Client: How does a small protein grip a surface that mixes greasy side chains with a strand whose backbone needs hydrogen-bond partners? That is the problem at my site on UDP-glycosyltransferase 85A5-like, from Mesangiospermae.

The target sequence is: MASPRPHAVVIPFPAQGHVTPLLHLAKVLHSRGFHITYINTIYNHQRLLRSRGADSLNGSRDFHFEAIPDGLPPPENDDVTQNIPELCISTRENCLAPFRDLVMKISMSMDAPPISCFIADGVMSFTLEVAKEMGIPELLFWTTSACGLMGYLHFFELVERGCTPLKGTCSPLC

The starting minibinder, of 73 residues, is: LVGRGEYPGGVTARYYKDDDGNLVAVIMFDDDDDDDDDDDDEEIIERMYEAAFQVILDYLNMVNPDLVLYILQ

Predicted starting complex, target first:
């Protein structure tokens, strides 16, 4: 009778000003019938709990909160704003494998519909590699100016050629 | 860049293809909103996210039309 429920995997760049807009978008999609998996970093998941309450991120049957490590050492203070350039580098270098593992785990779950799309912050371009591997359509969500977008589009071009995101070297075709 | 869409609320979409022919959409908000009083204007923000939702529907219709049929019920 009906098509399967859409399932969006939503992953923000884990910094102030990026996490909240994508969470808001995820809630809009959920209100329109999407099953949602919202992926934050462990550090920013805990910060969000502090600001919104201990039970605010428990989720529901069709809205799940997940977390992956960001690759940075734990801050001494649990409310410290992370250094943005370091975070950008660390997510690029360290989040691909945990993201891939989590997405594969989710895709094998009997509790959720098949993943229909990724919605990622444009900074989290390593997600495009997993989308390509799994044949999942991806949208990028961009909150910065067009100049910033142009810089990240050049980065995406490198990813499409297979030159990143592995530590160090590209494939021979690069 | 293989396409572009204009949406209400200062939202645009840009479409790109990779080497395998897969279509990727970029949802952009116009950050030239220079109204200093807008931090608490939730109505404007809601229209922006409604437009972003429409970008997602249009994209999914291009790449997986059966999915959009479910959403439109």

Consultant: It has to pair with the backbone and cover the nonpolar patches. In the starting design, the binder's third strand hydrogen-bonds to target L140 and W142, its first helix lies across target L25, L29 and L139, and its second helix rests near target P6. All structures and outcomes here are computed rather than measured, with each effect coming from a comparison of predicted interfaces. Each edit is made on the best design so far, the incumbent.

Client: I'm curious whether F to Y at position 53 leaves the target bound more firmly than the starting design does.

Consultant: No, just as firmly, by prediction. Either ring lies against target L29 and R32, and the added hydroxyl finds no evident partner. F53 stays.

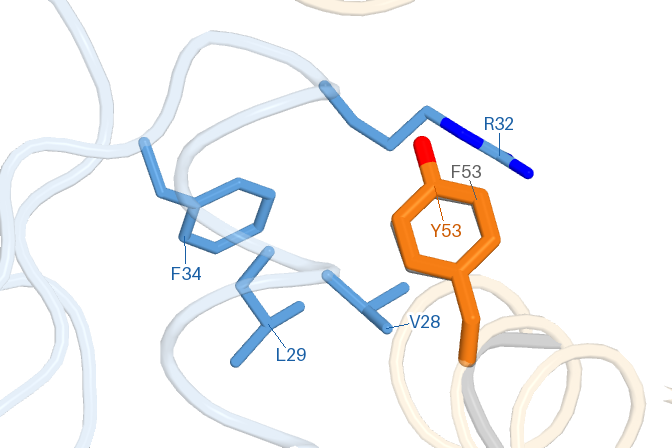
F to Y at position 53, with the old side chain gray, the new one orange, and target V28, L29, R32 and F34 blue. Throughout, dashed lines are the polar contacts of just the one model drawn; the discussion ignores those that don't recur across predictions.

Client: Is it correct that Y to K at position 16 outperforms the incumbent?

Consultant: No, predicted binding is on par. In this design, neither residue keeps a lasting hold on the target from the second strand. Y16 stays.

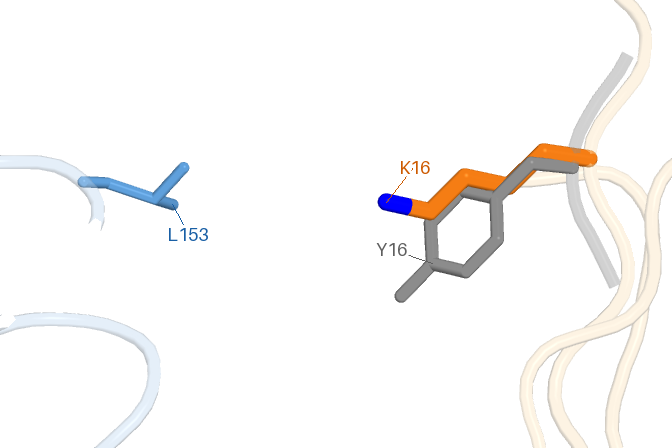
Y to K at position 16, with target L153.

Client: Briefly: M to I at position 28 and binding?

Consultant: No predicted effect, so M28 remains. Methionine only grazes target W142 from the third strand, and isoleucine grazes W142 and T144, apparently burying little more.

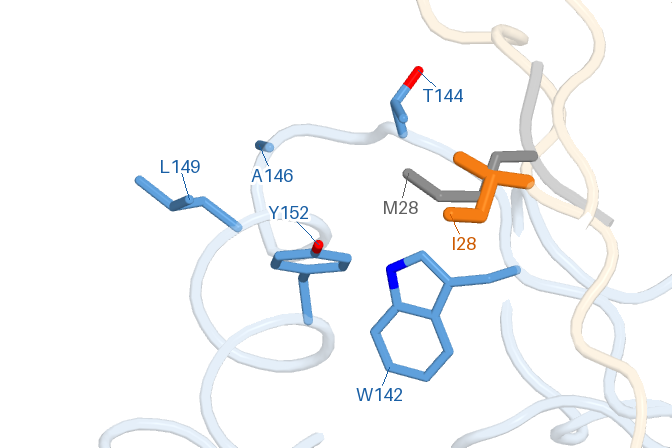
M to I at position 28, with target W142, T144 and A146.

Client: In the model, does L to P at position 1 tighten or loosen the complex?

Consultant: It tightens the modelled complex, and this design becomes the incumbent. Neither residue steadily touches the target. Elsewhere, binder Y15 gains packing and a backbone hydrogen bond with target L166, and binder Y16 meets target T164. Proline's rigid ring may help settle this region, but the contacts don't show how.

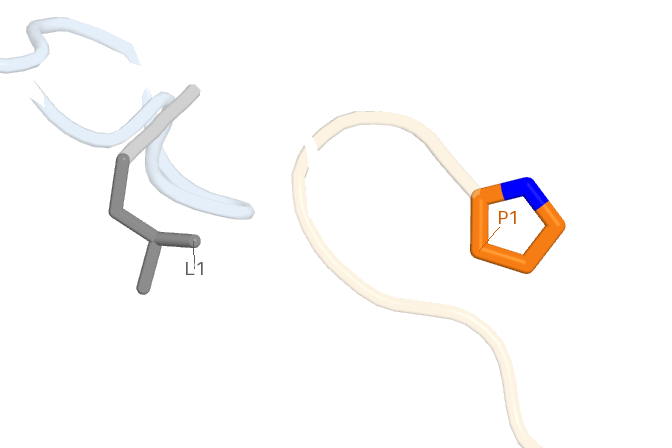
L to P at position 1, with no target residue near enough to draw.

Client: My colleague thinks M to I at position 28 weakens binding in this new incumbent. Is that true?

Consultant: No, predicted binding is comparable. M28 now rests properly against target W142, but isoleucine offers similar nonpolar contact. The edit is dropped.

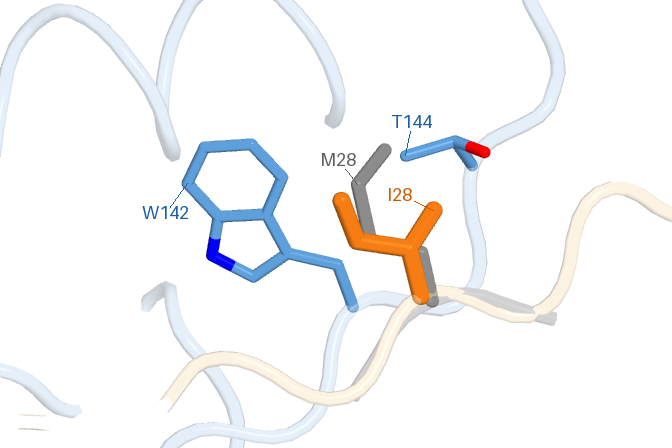
M to I at position 28, with target W142 and T144.

Client: Does F to A at position 29 leave the target held more firmly?

Consultant: No, about as firmly in the model, so F29 stays. Alanine still touches target F141 and bonds to the W142 backbone, and it adds backbone bonding to T144. Meanwhile, binder V26 loses target W142, and binder E50 loses its salt bridge to target R32. The gains and losses may cancel.

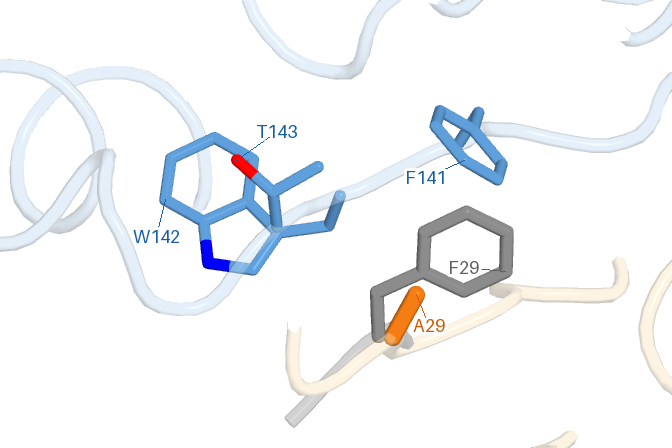
F to A at position 29, with target F141, W142 and T143.

Client: Is it correct that A to F at position 25 outperforms the incumbent?

Consultant: No, it is predicted to underperform by a wide margin, and A25 stays. Alanine sits against target L139 while its backbone pairs with target E138 and L140. With phenylalanine, the binder has no reliable placement. The ring probably cannot fit where the strands run so close.

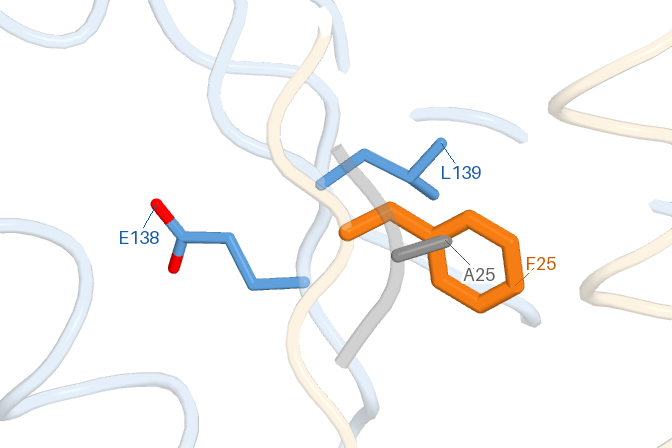
A to F at position 25, with target E138 and L139.

Client: Briefly: I to K at position 45?

Consultant: No effect on predicted binding. Isoleucine, in the first helix, only brushes target H24, so little seems lost when lysine makes no lasting contact. I45 stays.

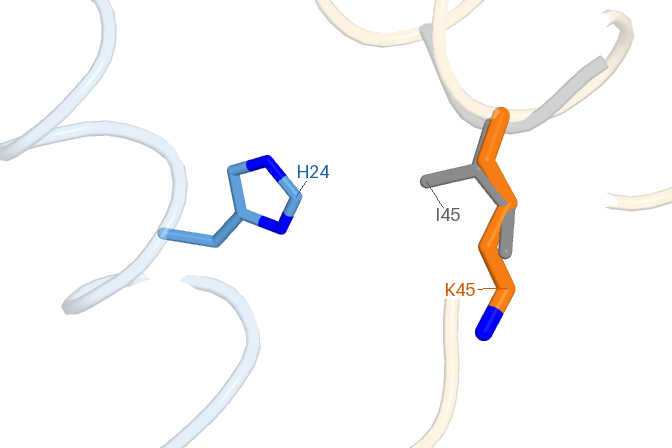
I to K at position 45, with target H24.

Client: Does Y to V at position 49 tighten or loosen the complex?

Consultant: It loosens the modelled complex, so Y49 is kept. Tyrosine reaches from the first helix to cover target P21, H24 and L25 and hydrogen-bond to the P21 backbone. Valine touches target H24, L25 and V28, but lacks the reach and the hydroxyl for P21, a likely cause. Binder Y15 and Y16 also lose target L166 and L158, respectively.

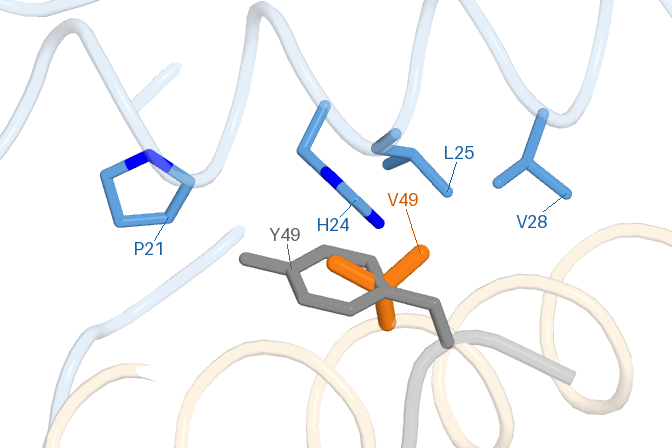
Y to V at position 49, with target P21, H24, L25 and V28.

Client: My colleague expects poorer binding from F to V at position 29. Your opinion?

Consultant: Predicted binding is comparable, and F29 stays. Valine keeps the contacts with target F141 and W142, and both it and binder D31 gain backbone bonds to target T144, while binder Y15 and Y16 release target L166 and L158. Since alanine also serves, the ring seems dispensable.

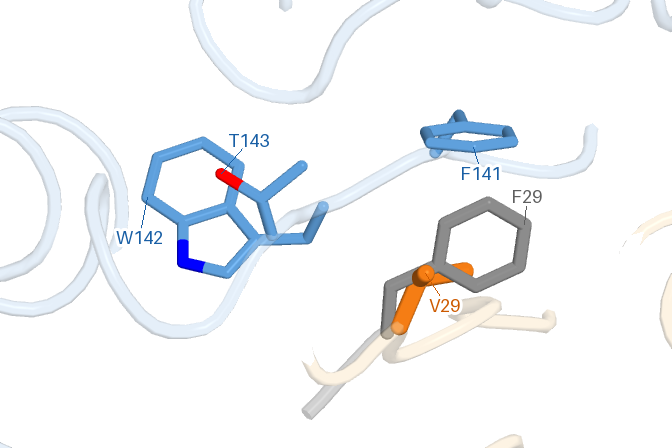
F to V at position 29, with target F141, W142 and T143.

Client: I wonder whether K to N at position 17 gives a firmer hold.

Consultant: No, the predicted hold is about the same. Lysine's backbone bonds to target T164, and the residue leans on target L166. Asparagine keeps neither contact, and binder Y15 and Y16 again release target L166 and L158. The contacts don't explain why this costs so little. The incumbent stands.

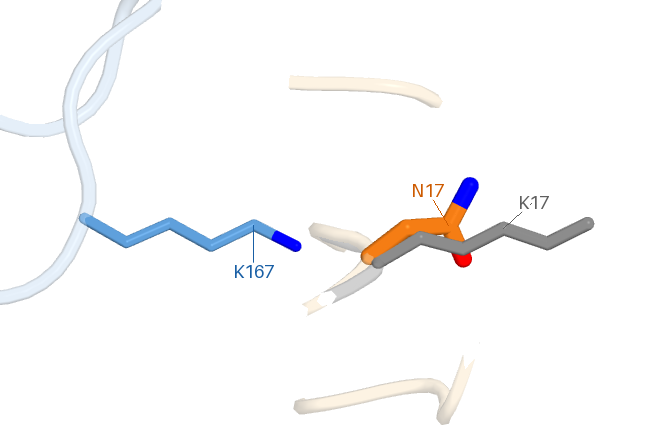
K to N at position 17, with target K167.

Client: Is it fair to say that I to W at position 56 outperforms the incumbent?

Consultant: No, predicted binding is far worse, and I56 stays. Isoleucine nestles among target L25, L29, I119 and L139. With tryptophan, the model finds no convincing way to seat the binder, probably because the bulky indole overfills this pocket.

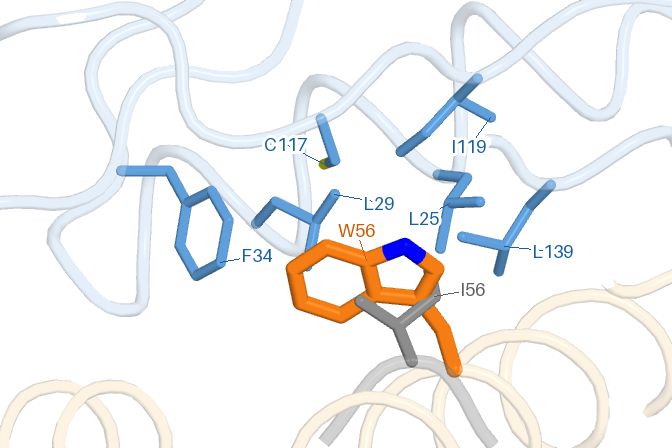
I to W at position 56, with target L25, L29, I119 and L139.

Client: Briefly: L to P at position 67 and binding?

Consultant: No predicted effect, so the edit is dropped. Leucine, in the second helix, touches target P6 and S116, and proline loses both. Binder Y70 loses target R5 and P6, and binder I71 loses P6 too. Perhaps in compensation, binder F53 and L57 gain target F34, and binder V68 gains target S3.

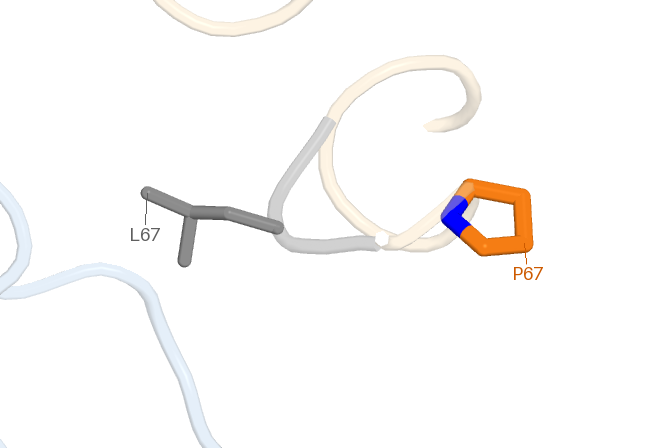
L to P at position 67, with no target residue near enough to draw.

Client: Does L to A at position 67 tighten or loosen the complex?

Consultant: It tightens the modelled complex and is carried forward. Alanine only skims target P4, P6 and S116, but binder F53 and L57 gain target F34, and binder Y70 hydrogen-bonds to target R5. Removing leucine may let the first helix settle closer, as with proline, while helix-friendly alanine spares the neighbouring contacts that proline loses.

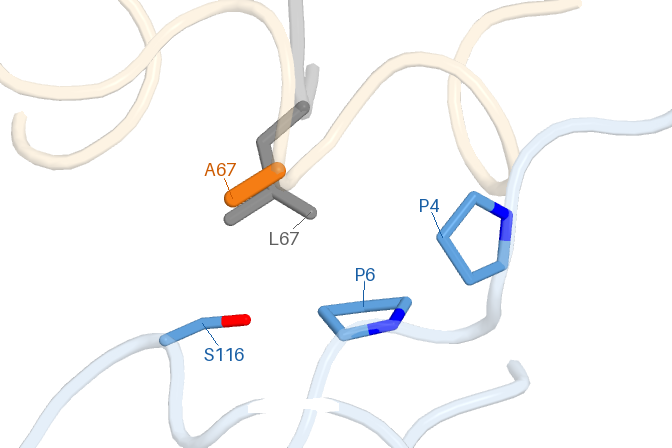
L to A at position 67, with target P4, P6 and S116.

Client: Is it true, as my colleague thinks, that L to H at position 23 weakens binding?

Consultant: Yes, the prediction agrees, and L23 stays. Leucine, in the third strand, lightly touches target E138 and L166. Histidine gains a backbone bond to E138, and binder D20 and N22 meet target K132, but binder Y15 loses its bond to target L166, and binder Y16 loses target L158 and T164. A nonpolar residue may support that target loop better, though similar losses are harmless in other designs.

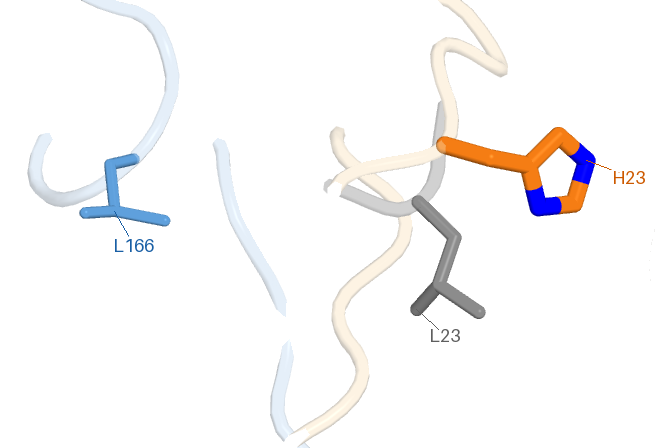
L to H at position 23, with target L166.

Client: I'm curious whether K to R at position 17 leaves the target bound more firmly.

Consultant: Yes, more firmly by prediction, making this the incumbent. Arginine keeps lysine's contacts with target T164 and L166. Binder G3 gains a backbone bond to target K167, and binder D19 a salt bridge to target K132. A long, positive side chain may help hold this loop, but arginine's advantage appears indirect.

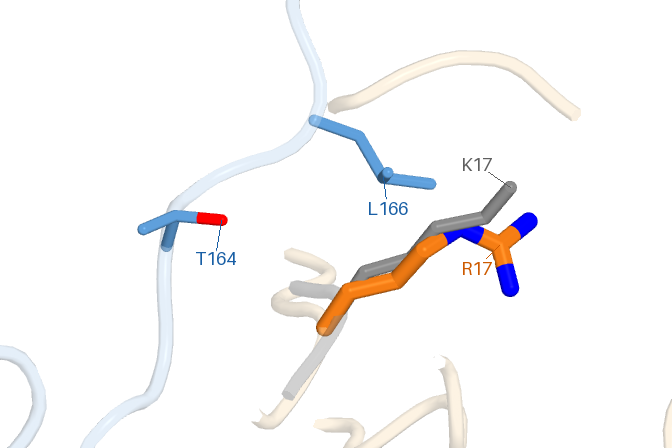
K to R at position 17, with target T164 and L166.

Client: Is it correct that V to S at position 2 outperforms the incumbent?

Consultant: No, predicted binding is on par. Valine rests on target T169, whereas serine brushes target L166, suggesting that this loop side chain contributes little. V2 stays.

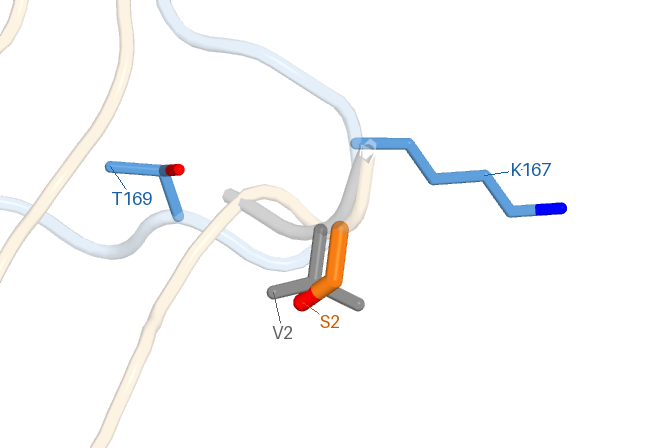
V to S at position 2, with target K167 and T169.

Client: Briefly: F to Y at position 53, on this incumbent?

Consultant: No effect on predicted binding, so F53 stays. Tyrosine keeps target L29 and R32 but loses F34, and binder D19 loses its salt bridge to target K132. Neither contact seems decisive.

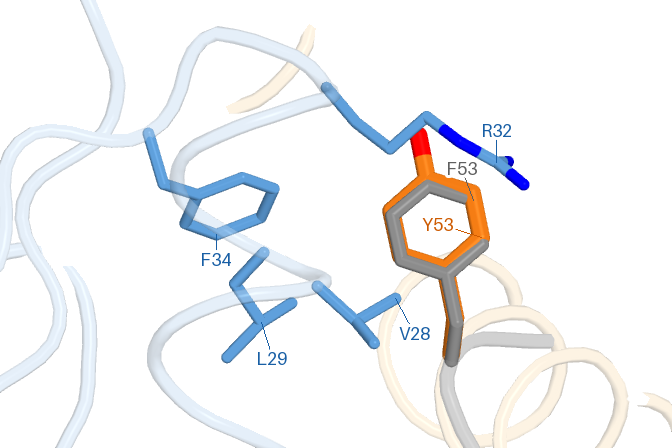
F to Y at position 53, with target V28, L29, R32 and F34.

Client: Which design is best overall?

Consultant: The one combining L to P at position 1, L to A at position 67 and K to R at position 17. It is predicted to bind far better than the start, with a confidently modelled interface.

Its sequence is: PVGRGEYPGGVTARYYRDDDGNLVAVIMFDDDDDDDDDDDDEEIIERMYEAAFQVILDYLNMVNPDAVLYILQ

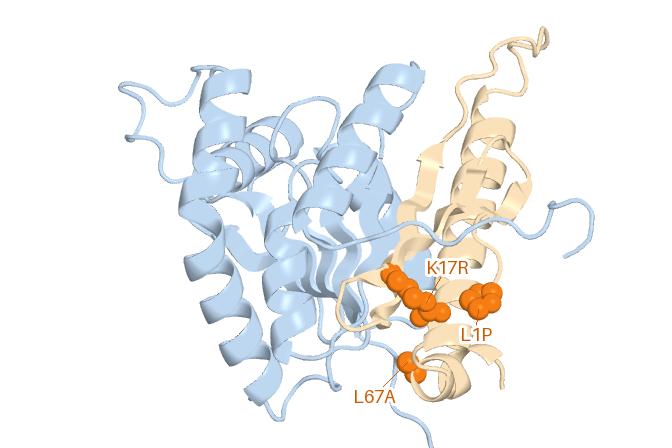
The whole final complex, with the target pale blue, the binder pale orange and the side chains that differ from the start as orange spheres.

Client: So what does this target want from a binder?

Consultant: The predictions favor a strand paired with target E138 through W142, beside a helix covering the hydrophobic patch. On the binder, that means a small residue at 25, a medium aliphatic one at 56, and tyrosine at 49 to reach target P21. They also favor proline at 1, arginine at 17 and leucine at 23, which accompany contact with the target loop around L166, and alanine at 67, which accompanies fuller coverage of target F34.

Binder positions 2, 28, 29, 45 and 53 tolerate the substitutions tried. The predictions argue against large aromatics at 25 or 56, valine at 49 and histidine at 23. Each predicted gain comes with new contacts away from the edited residue, so judge an edit by the whole interface.